# Substitutions in a minibinder against a DUF503 protein

The target is a DUF503 domain-containing protein from Chloroflexota, possibly a single domain of it: MVLGLLRIRLRFVAHSRKEKRALVKSVVERLRHRYNAAVSEAGDLDALDLTTIAIACLSSESAHADAQLQEIAGAVEGWRLDAEVIDIETELISV

The starting design is a 92-residue minibinder: SEEAREAERLAREGRYEEAYDLLEAMIDKVDYSGPRVITDTGETFELSPAEFARRIKKALARRLKEALEQGGPAGFSDAISKYLAIFERMQQ

Predicted complex (target, then binder):
């Protein structure tokens, strides 16, 4: 059993905190609905132009956990958000 | 967050178990209604919320011990701040 952790940092243009909240909410909700994983905003909370999204999932083995995290990261990169992926970190933790 | 700052302060003071207790309390509050274990065949099954929390706490305690051994107090502080940030908003 493996805990997979993924952190994705996005840079974007937002003219207000309301606009940032809408973008972050859209990403988080899409990830929750598309993938069987827990998702939250985990960083850059005070920045207008940055966010860090965290994803947590459990899998039966490391290779499957890694494949799922890579699929999620690839999906975010391909969603054509008006945002740039500037950092991706993964961590696999035996449970 | 206030909890992340408190955990960093405790870690600088060498009070690692108290810093971990903050993380443990947060993990116990996470909403596990969404996450499921995915098998090799792509099927899913659910762990109970208690079993999910227990496995995560055990795994993170081990990782924090490793971070302390490898990077000292700074390594522990960086790791626990990261985990607190990850889990503190998963209850909503």
């Amino acid at each position: 059993m493996v805990l997979g952790l993924l952190r994705i940092r996005l840079r974007f243009v937002a003219h207000s905190r309301k606009e940032k909240r809408a973008l972050v909410k859209s990403v988080v909700e899409r990830l929750r609905h598309r993938y069987n994983a827990a998702v939250s905003e985990a960083g850059d909370l005070d920045a207008l132009d940055l966010t860090t999204i965290a994803i947590a999932c459990l899998s039966s083995e490391s290779a499957h956990a890694d494949a799922q995290l890579q699929e999620i990261a690839g999906a975010v990169e391909g969603w054509r958000l008006d945002a740039e992926v500037i950092d991706i970190e993964t961590e696999l933790i035996s449970v | 967050s206030e909890e992340a700052r408190e955990a960093e302060r405790l870690a600088r003071e060498g009070r690692y178990e108290e810093a971990y207790d903050l993380l443990e309390a947060m993990i116990d509050k996470v909403d596990y209604s969404g996450p499921r274990v995915i098998t090799d065949t792509g099927e899913t099954f659910e762990l109970s919320p208690a079993e999910f929390a227990r496995r995560i706490k055990k795994a993170l305690a081990r990782r924090l011990k490793e971070a302390l051994e490898q990077g000292g107090p700074a390594g522990f502080s960086d790791a626990i701040s990261k985990y607190l940030a990850i889990f503190e908003r998963m209850q909503q």

The site is mainly a face of β-strands. The target's M1, L3, L5, A56, L58, I93 and V95 offer greasy surface, with the charged R7, E89 and E91 to one side and the polar S59, S60 and H64 to the other. The binder meets it with helix 3, helix 4 and a loop around positions 35–42.

All structures and binding outcomes here are predictions from modeled interfaces, not measurements. Each candidate is built on, and compared with, the parent sequence, meaning the best design so far.

## P35I, R36P and K82E

Once P35I, R36P and K82E are made, the binder is predicted to grip the target far more loosely than the parent sequence does. No reliable docked structure emerges. In the parent, P35 grazes the target, R36 rests on the target's N36, and K82 forms a salt bridge with the target's E91. Reversing that charge is a plausible cost, but the substitutions are not separated.

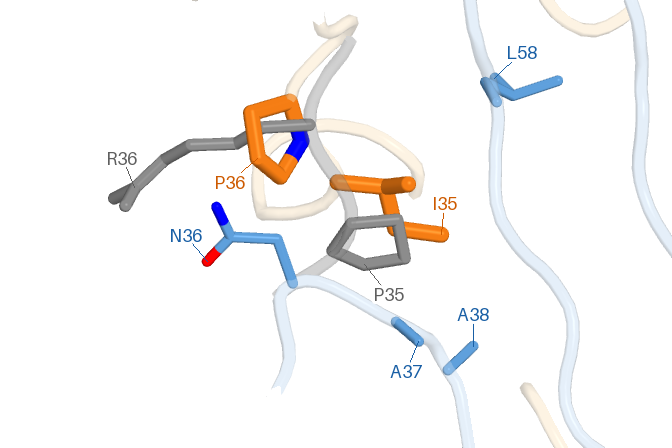
P35I and R36P beside the target's N36, A37, A38 and L58, with old side chains gray, new ones orange and target residues blue. These views use one predicted model apiece and draw its polar contacts as dashes; only those that persist from model to model count as bonds in the text.

## M90F

With M90F in place, predicted binding falls. The flexible M90 of helix 4 lies over the target's A38, V39, A54 and A56. With F90, the binder docks differently and the ring finds no lasting contact, suggesting that this parent cannot accommodate it there.

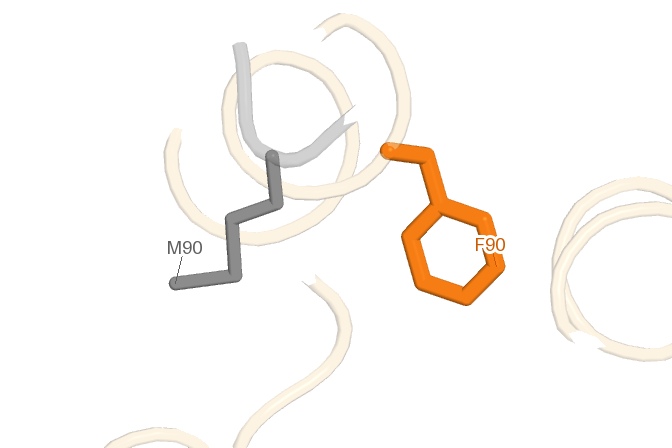
M90F, with the old binder laid onto the new pose and no target residue close enough to draw.

## P35A, V37T and I38D

The affinity of the P35A, V37T and I38D variant probably stays level with the parent sequence. A35 still only skims the target, and T37 trades the target's M1 and L58 for N36. D38 hydrogen-bonds to the backbone of the target's S60 but gives up I38's packing against H64. New contacts from the binder's T39, D40 and F45 may offset the losses.

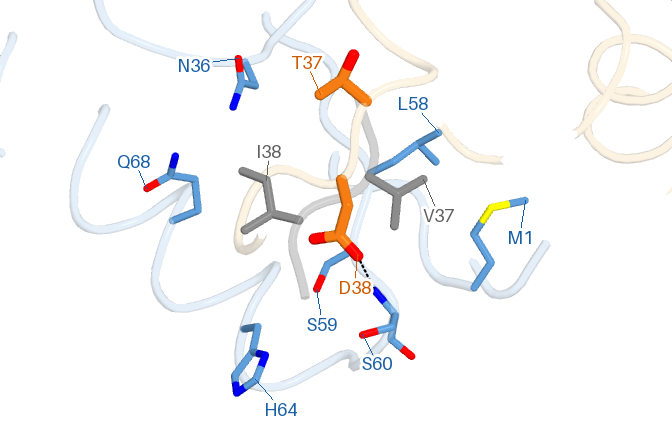
I38D and V37T with the target's M1, N36, L58, S59, S60, H64 and Q68.

## V37I and M90F

In this binder, V37I with M90F is not expected to alter binding appreciably. The binder docks in a different way, and neither the loop's I37 nor F90 holds on to the target. The contacts do not explain why the pair fares better than M90F alone.

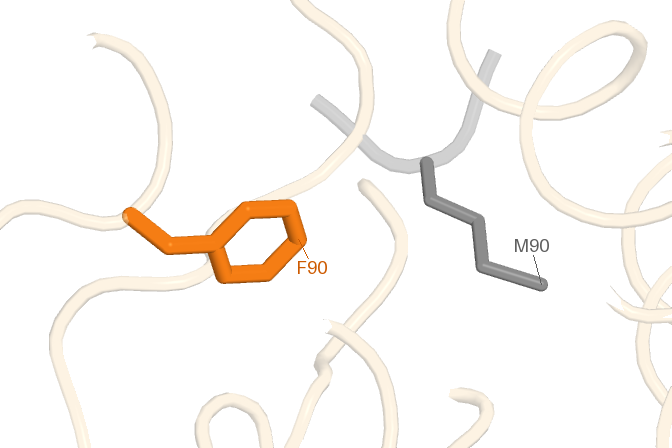
M90F, with the old binder overlaid on the new pose and no target residue within drawing range.

## T41G

T41G is a probable impairment to binding. Neither residue at this loop position has a lasting target contact, but the binder's I38 loses its hold on the target's H64. Glycine may loosen the loop that positions it.

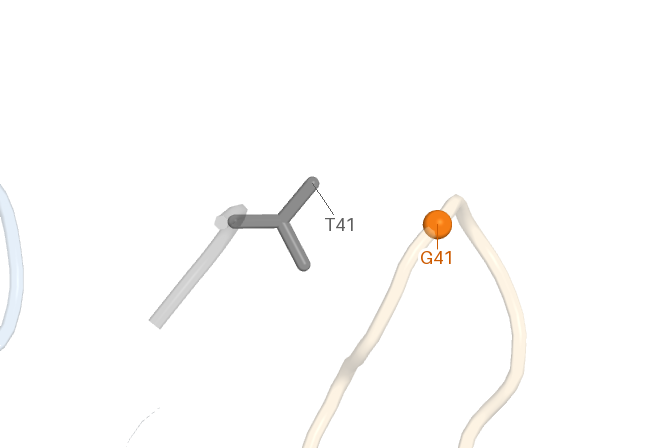
T41G, with the old binder laid onto the new pose and no target residue near enough to show.

## F52I, I56M and M90L

Once F52I, I56M and M90L are made, the modeled grip is far looser than the parent's. The candidate has no dependable placement. In the parent, F52 covers the target's L58, I56 meets L3, and M90 sits over the patch around A54. All the replacements are hydrophobic, so shape probably matters as well as greasiness.

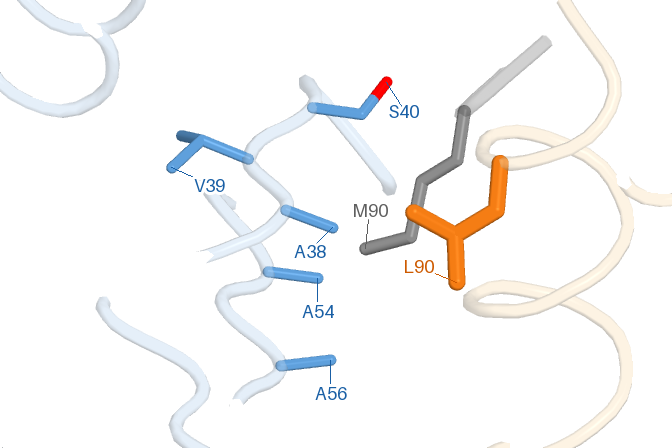
M90L with the target's A38, V39, S40, A54 and A56.

## P35I, F52I and M90F

With P35I, F52I and M90F in place, predicted binding falls steeply. Again the docking is uncertain. Like the previous candidate, this one removes the F52 ring from the target's L58, but M90F is already unfavorable alone in this parent, so the cause stays open.

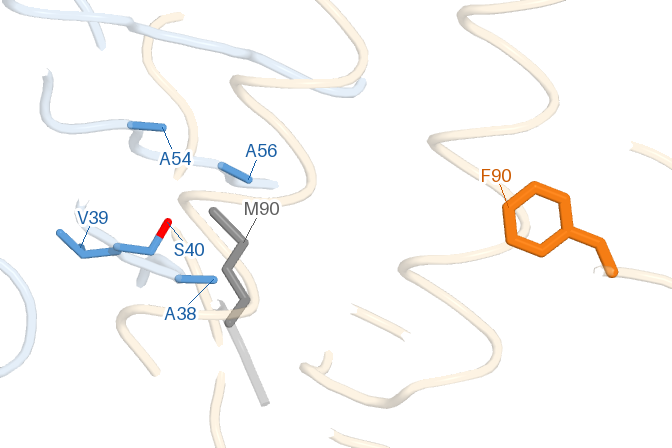
M90F, with the variant laid onto the earlier design's pose, by the target's A38, V39, S40, A54 and A56.

## F52L, A59L and E88Y

The F52L, A59L and E88Y variant's affinity probably sinks far below the parent's. No trustworthy complex is modeled. The binder's E88 had no stable contact to lose, but F52 gives up its ring, and leucine may crowd the spot where A59 meets the target's V95.

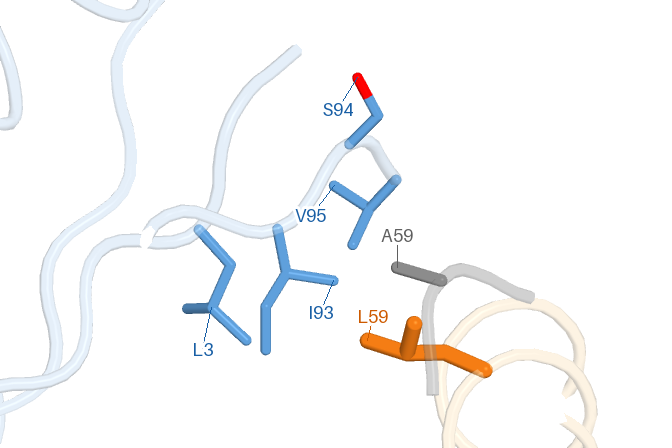
A59L with the target's L3, I93, S94 and V95.

## P35I

In this binder, P35I is predicted to boost binding. Proline only brushes the target's N36, A37 and A38, whereas isoleucine settles against A38 and L58. Its longer, branched side chain probably buries more hydrophobic surface. This candidate becomes the parent sequence, and its result suggests that the earlier losses involving P35I owed more to the accompanying substitutions.

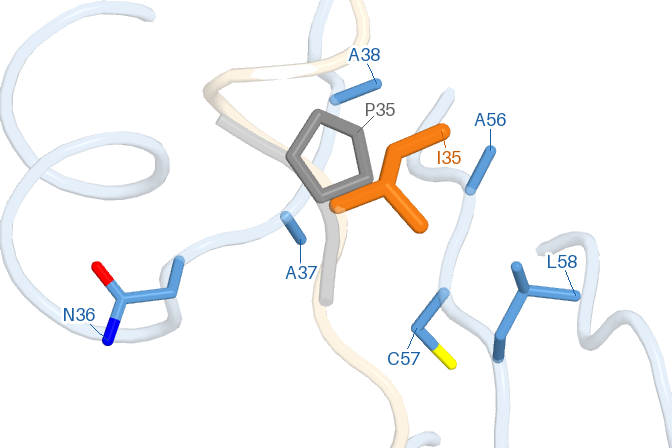
P35I with the target's N36, A37, A38, A56, C57 and L58.

## K82N

K82N is a probable severe impairment, and leaves the binder without a convincing placement. In the parent, K82 of helix 4 lies along the target's R7, despite their like charges, and pairs with E91. Asparagine is shorter and neutral, so it presumably supplies neither the reach nor the salt bridge.

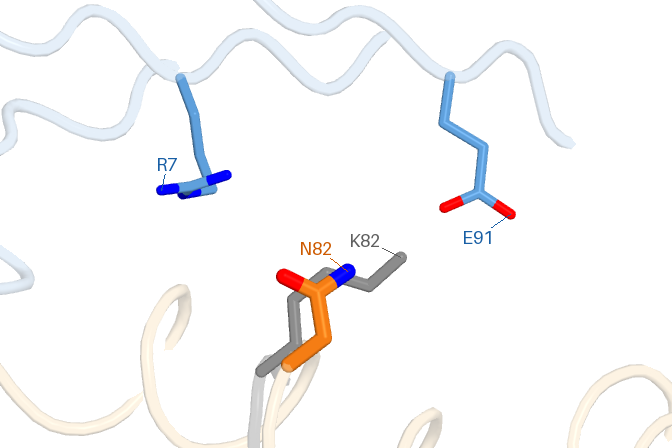
K82N with the target's R7 and E91.

## V37T

Once V37T is made, the binder is expected to hold the target more loosely than the parent does. V37 touches the target's M1 and S59, while T37 keeps only M1. Threonine has nearly valine's shape, so exchanging a methyl for a hydroxyl likely accounts for the loss.

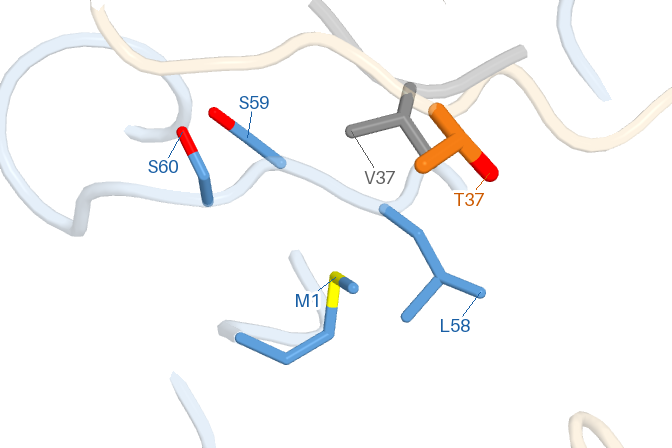
V37T with the target's M1, L58, S59 and S60.

## T39F and A59V

With T39F and A59V in place, predicted binding drops sharply. The complex cannot be modeled reliably. In the parent, T39 sits lightly by the target's S60 and H64, and A59 fits against V95. Both substitutions add bulk, and either could cause crowding.

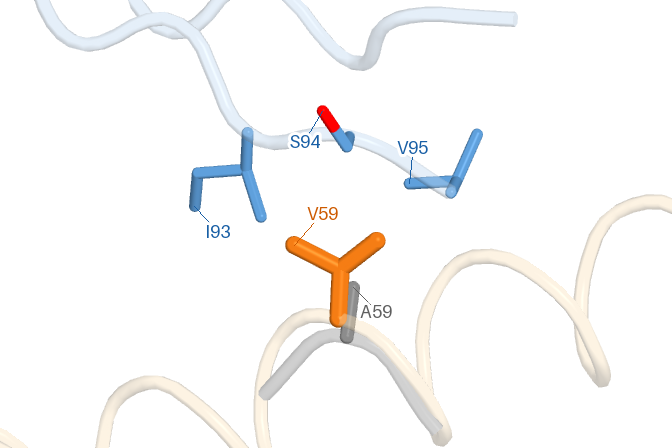
A59V, with the variant laid onto the earlier design's pose, beside the target's I93, S94 and V95.

## I56L, F87Y and R89L

The I56L, F87Y and R89L variant's affinity probably sinks far below the parent's. No credible docking is found. The substitutions reshape the binder's contact with the target's L3, add a hydroxyl near the greasy L3 and L5, and replace the arginine resting on the target's L45. Their effects cannot be told apart.

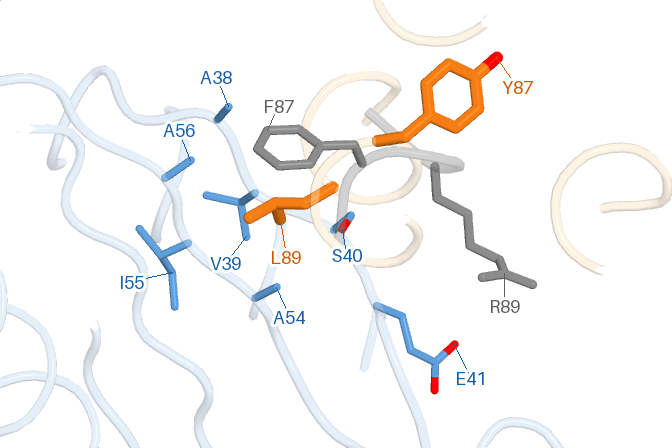
R89L and F87Y, with the variant laid onto the earlier design's pose, near the target's A38–E41 and A54–A56.

## L60D

In this binder, L60D is predicted to reduce binding greatly. L60 of helix 3 makes only glancing contact with the target's I93, which hardly explains why the candidate lacks any dependable placement. Aspartate may bury a charge or destabilize the binder's own helix.

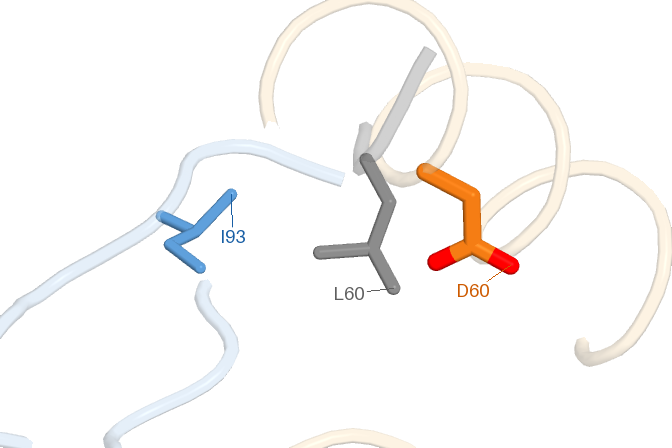
L60D beside the target's I93.

## R36P and T39D

R36P with T39D is a probable improvement. P36 keeps the contact with the target's N36 and may stiffen the loop, while the backbone of D39 gains a hydrogen bond to the target's H64. In helix 3, A59 leaves the target's V95 and, along with L60, meets L3. Neither substitution is isolated, and both pass into the new parent sequence.

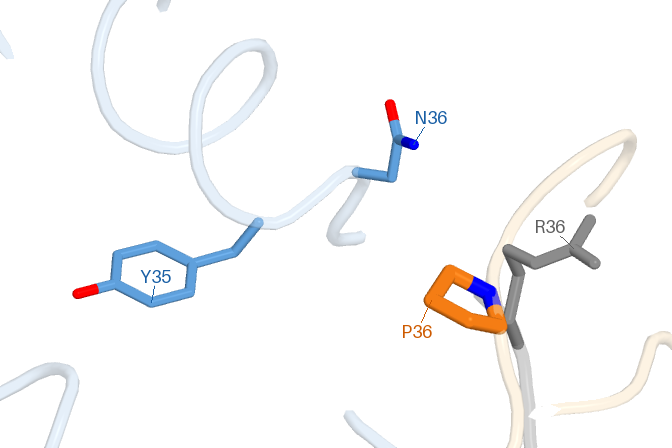
R36P with the target's Y35 and N36.

## T41G and K82E

Once T41G and K82E are made, the predicted grip is far weaker than the parent's. The binder finds no reliable position. It loses T41, which skims the target's H64, and puts an acid where K82 paired with the target's E91. Both positions have already proved sensitive in single substitutions, so both may contribute.

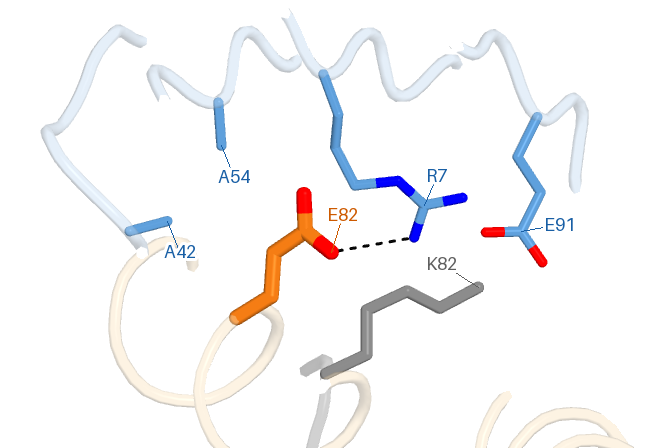
K82E with the target's R7, A42, A54 and E91.

## Y32W, I38V and K82E

With Y32W, I38V and K82E in place, predicted binding falls. The binder shifts, and W32 in the loop reaches the target's L3. V38 bonds backbone to backbone with the target's L58 instead of S60, and loses I38's contacts with H64 and Q68. E82 pairs with the target's R7 but gives up E91 and approaches the like-charged E89. The new contacts apparently fail to cover the losses.

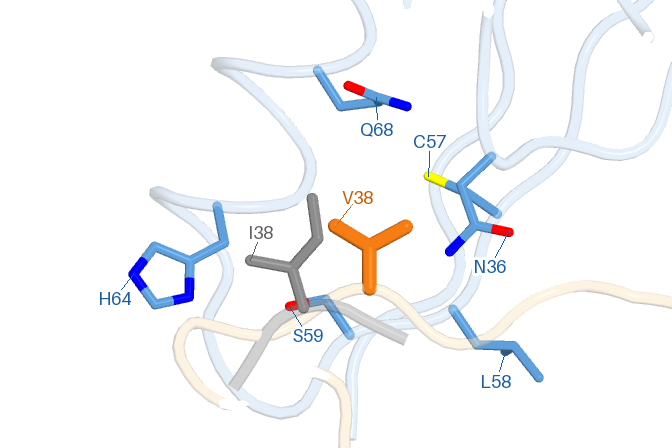
I38V with the target's N36, C57, L58, S59, H64 and Q68.

## G42L, I56V and R89G

The G42L, I56V and R89G variant's affinity probably rises above the parent's. The loop's L42 reaches the target's M1, whereas V56 lets go of L3 and G89 leaves the target's L45, only brushing S40. The binder shifts, bringing its T41 onto the target's L58. The smaller helix residues may permit this reseating, though no substitution can be credited alone. All three carry into the parent sequence.

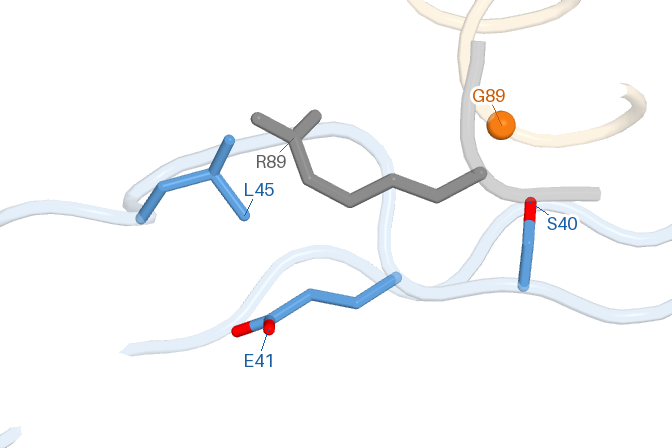
R89G with the target's S40, E41 and L45.

## T41G, A79K and M90F

In this binder, T41G, A79K and M90F together are predicted to boost binding. G41 gives up the target's L58, which the binder's I35 now covers along with A56 and C57. In helix 4, K79 forms a salt bridge with the target's E91, where alanine had no lasting contact. M90 only grazes the target in this parent, but F90 spreads across its A38–S40 and A54–A56.

T41G and M90F were each unfavorable alone in the starting design. The shifted parent, perhaps through the neighboring G89, may now make room for the ring, but the shares of the gain are unknown. All three substitutions are kept.

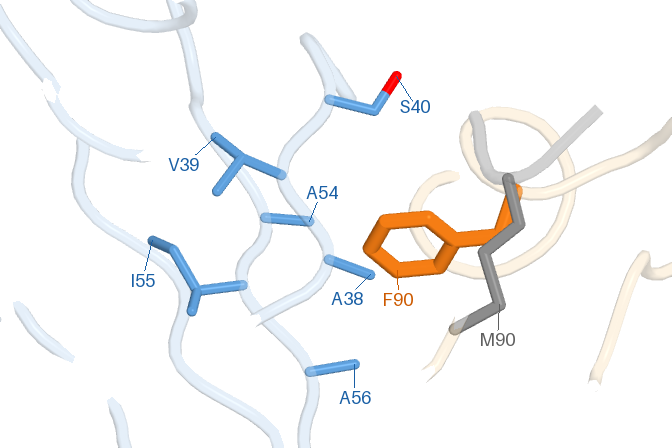
M90F with the target's A38, V39, S40, A54, I55 and A56.

## The resulting design

The best design carries P35I, R36P, T39D, T41G, G42L, I56V, A79K, R89G and M90F. Its interface is modeled with confidence, and it is predicted to bind far better than the starting design.

Its sequence is: SEEAREAERLAREGRYEEAYDLLEAMIDKVDYSGIPVIDDGLETFELSPAEFARRVKKALARRLKEALEQGGPAGFSDKISKYLAIFEGFQQ

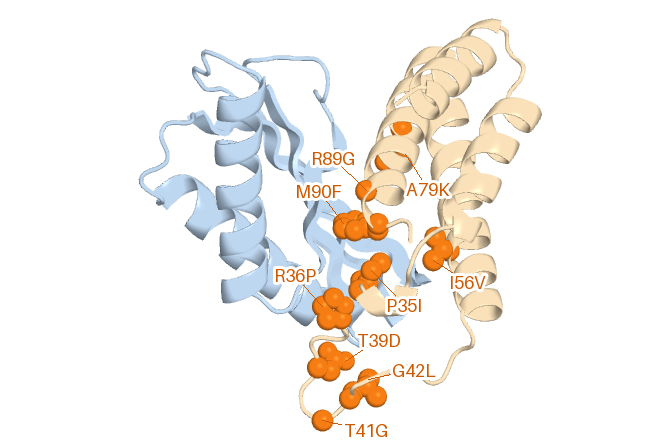
The whole final complex, with the target pale blue, the binder pale orange and side chains that differ from the start as orange spheres.

## What this target wants from a binder

The predictions favor well-fitted hydrophobic cover for the target's strands. The binder's I35, V37 and F52 gather around the target's L58, while I86 and F87 cover L5. Phenylalanine at 90 suits the patch around the target's A54 and A56, but only in the later background.

In the loop, the favored arrangement has P36 and I38 forming backbone hydrogen bonds with the target's L58, and the small, polar D39 bonding to its S59, S60 and H64.

At the charged edge, the predictions favor long, basic side chains. The binder's R63 and K79 pair with the target's E91, Y83 hydrogen-bonds to it, and K82 pairs with the target's E89.

They disfavor asparagine or glutamate at binder position 82, aspartate at 60 and threonine alone at 37. Replacing F52 or enlarging A59 also looks risky, though each was tried only alongside other substitutions.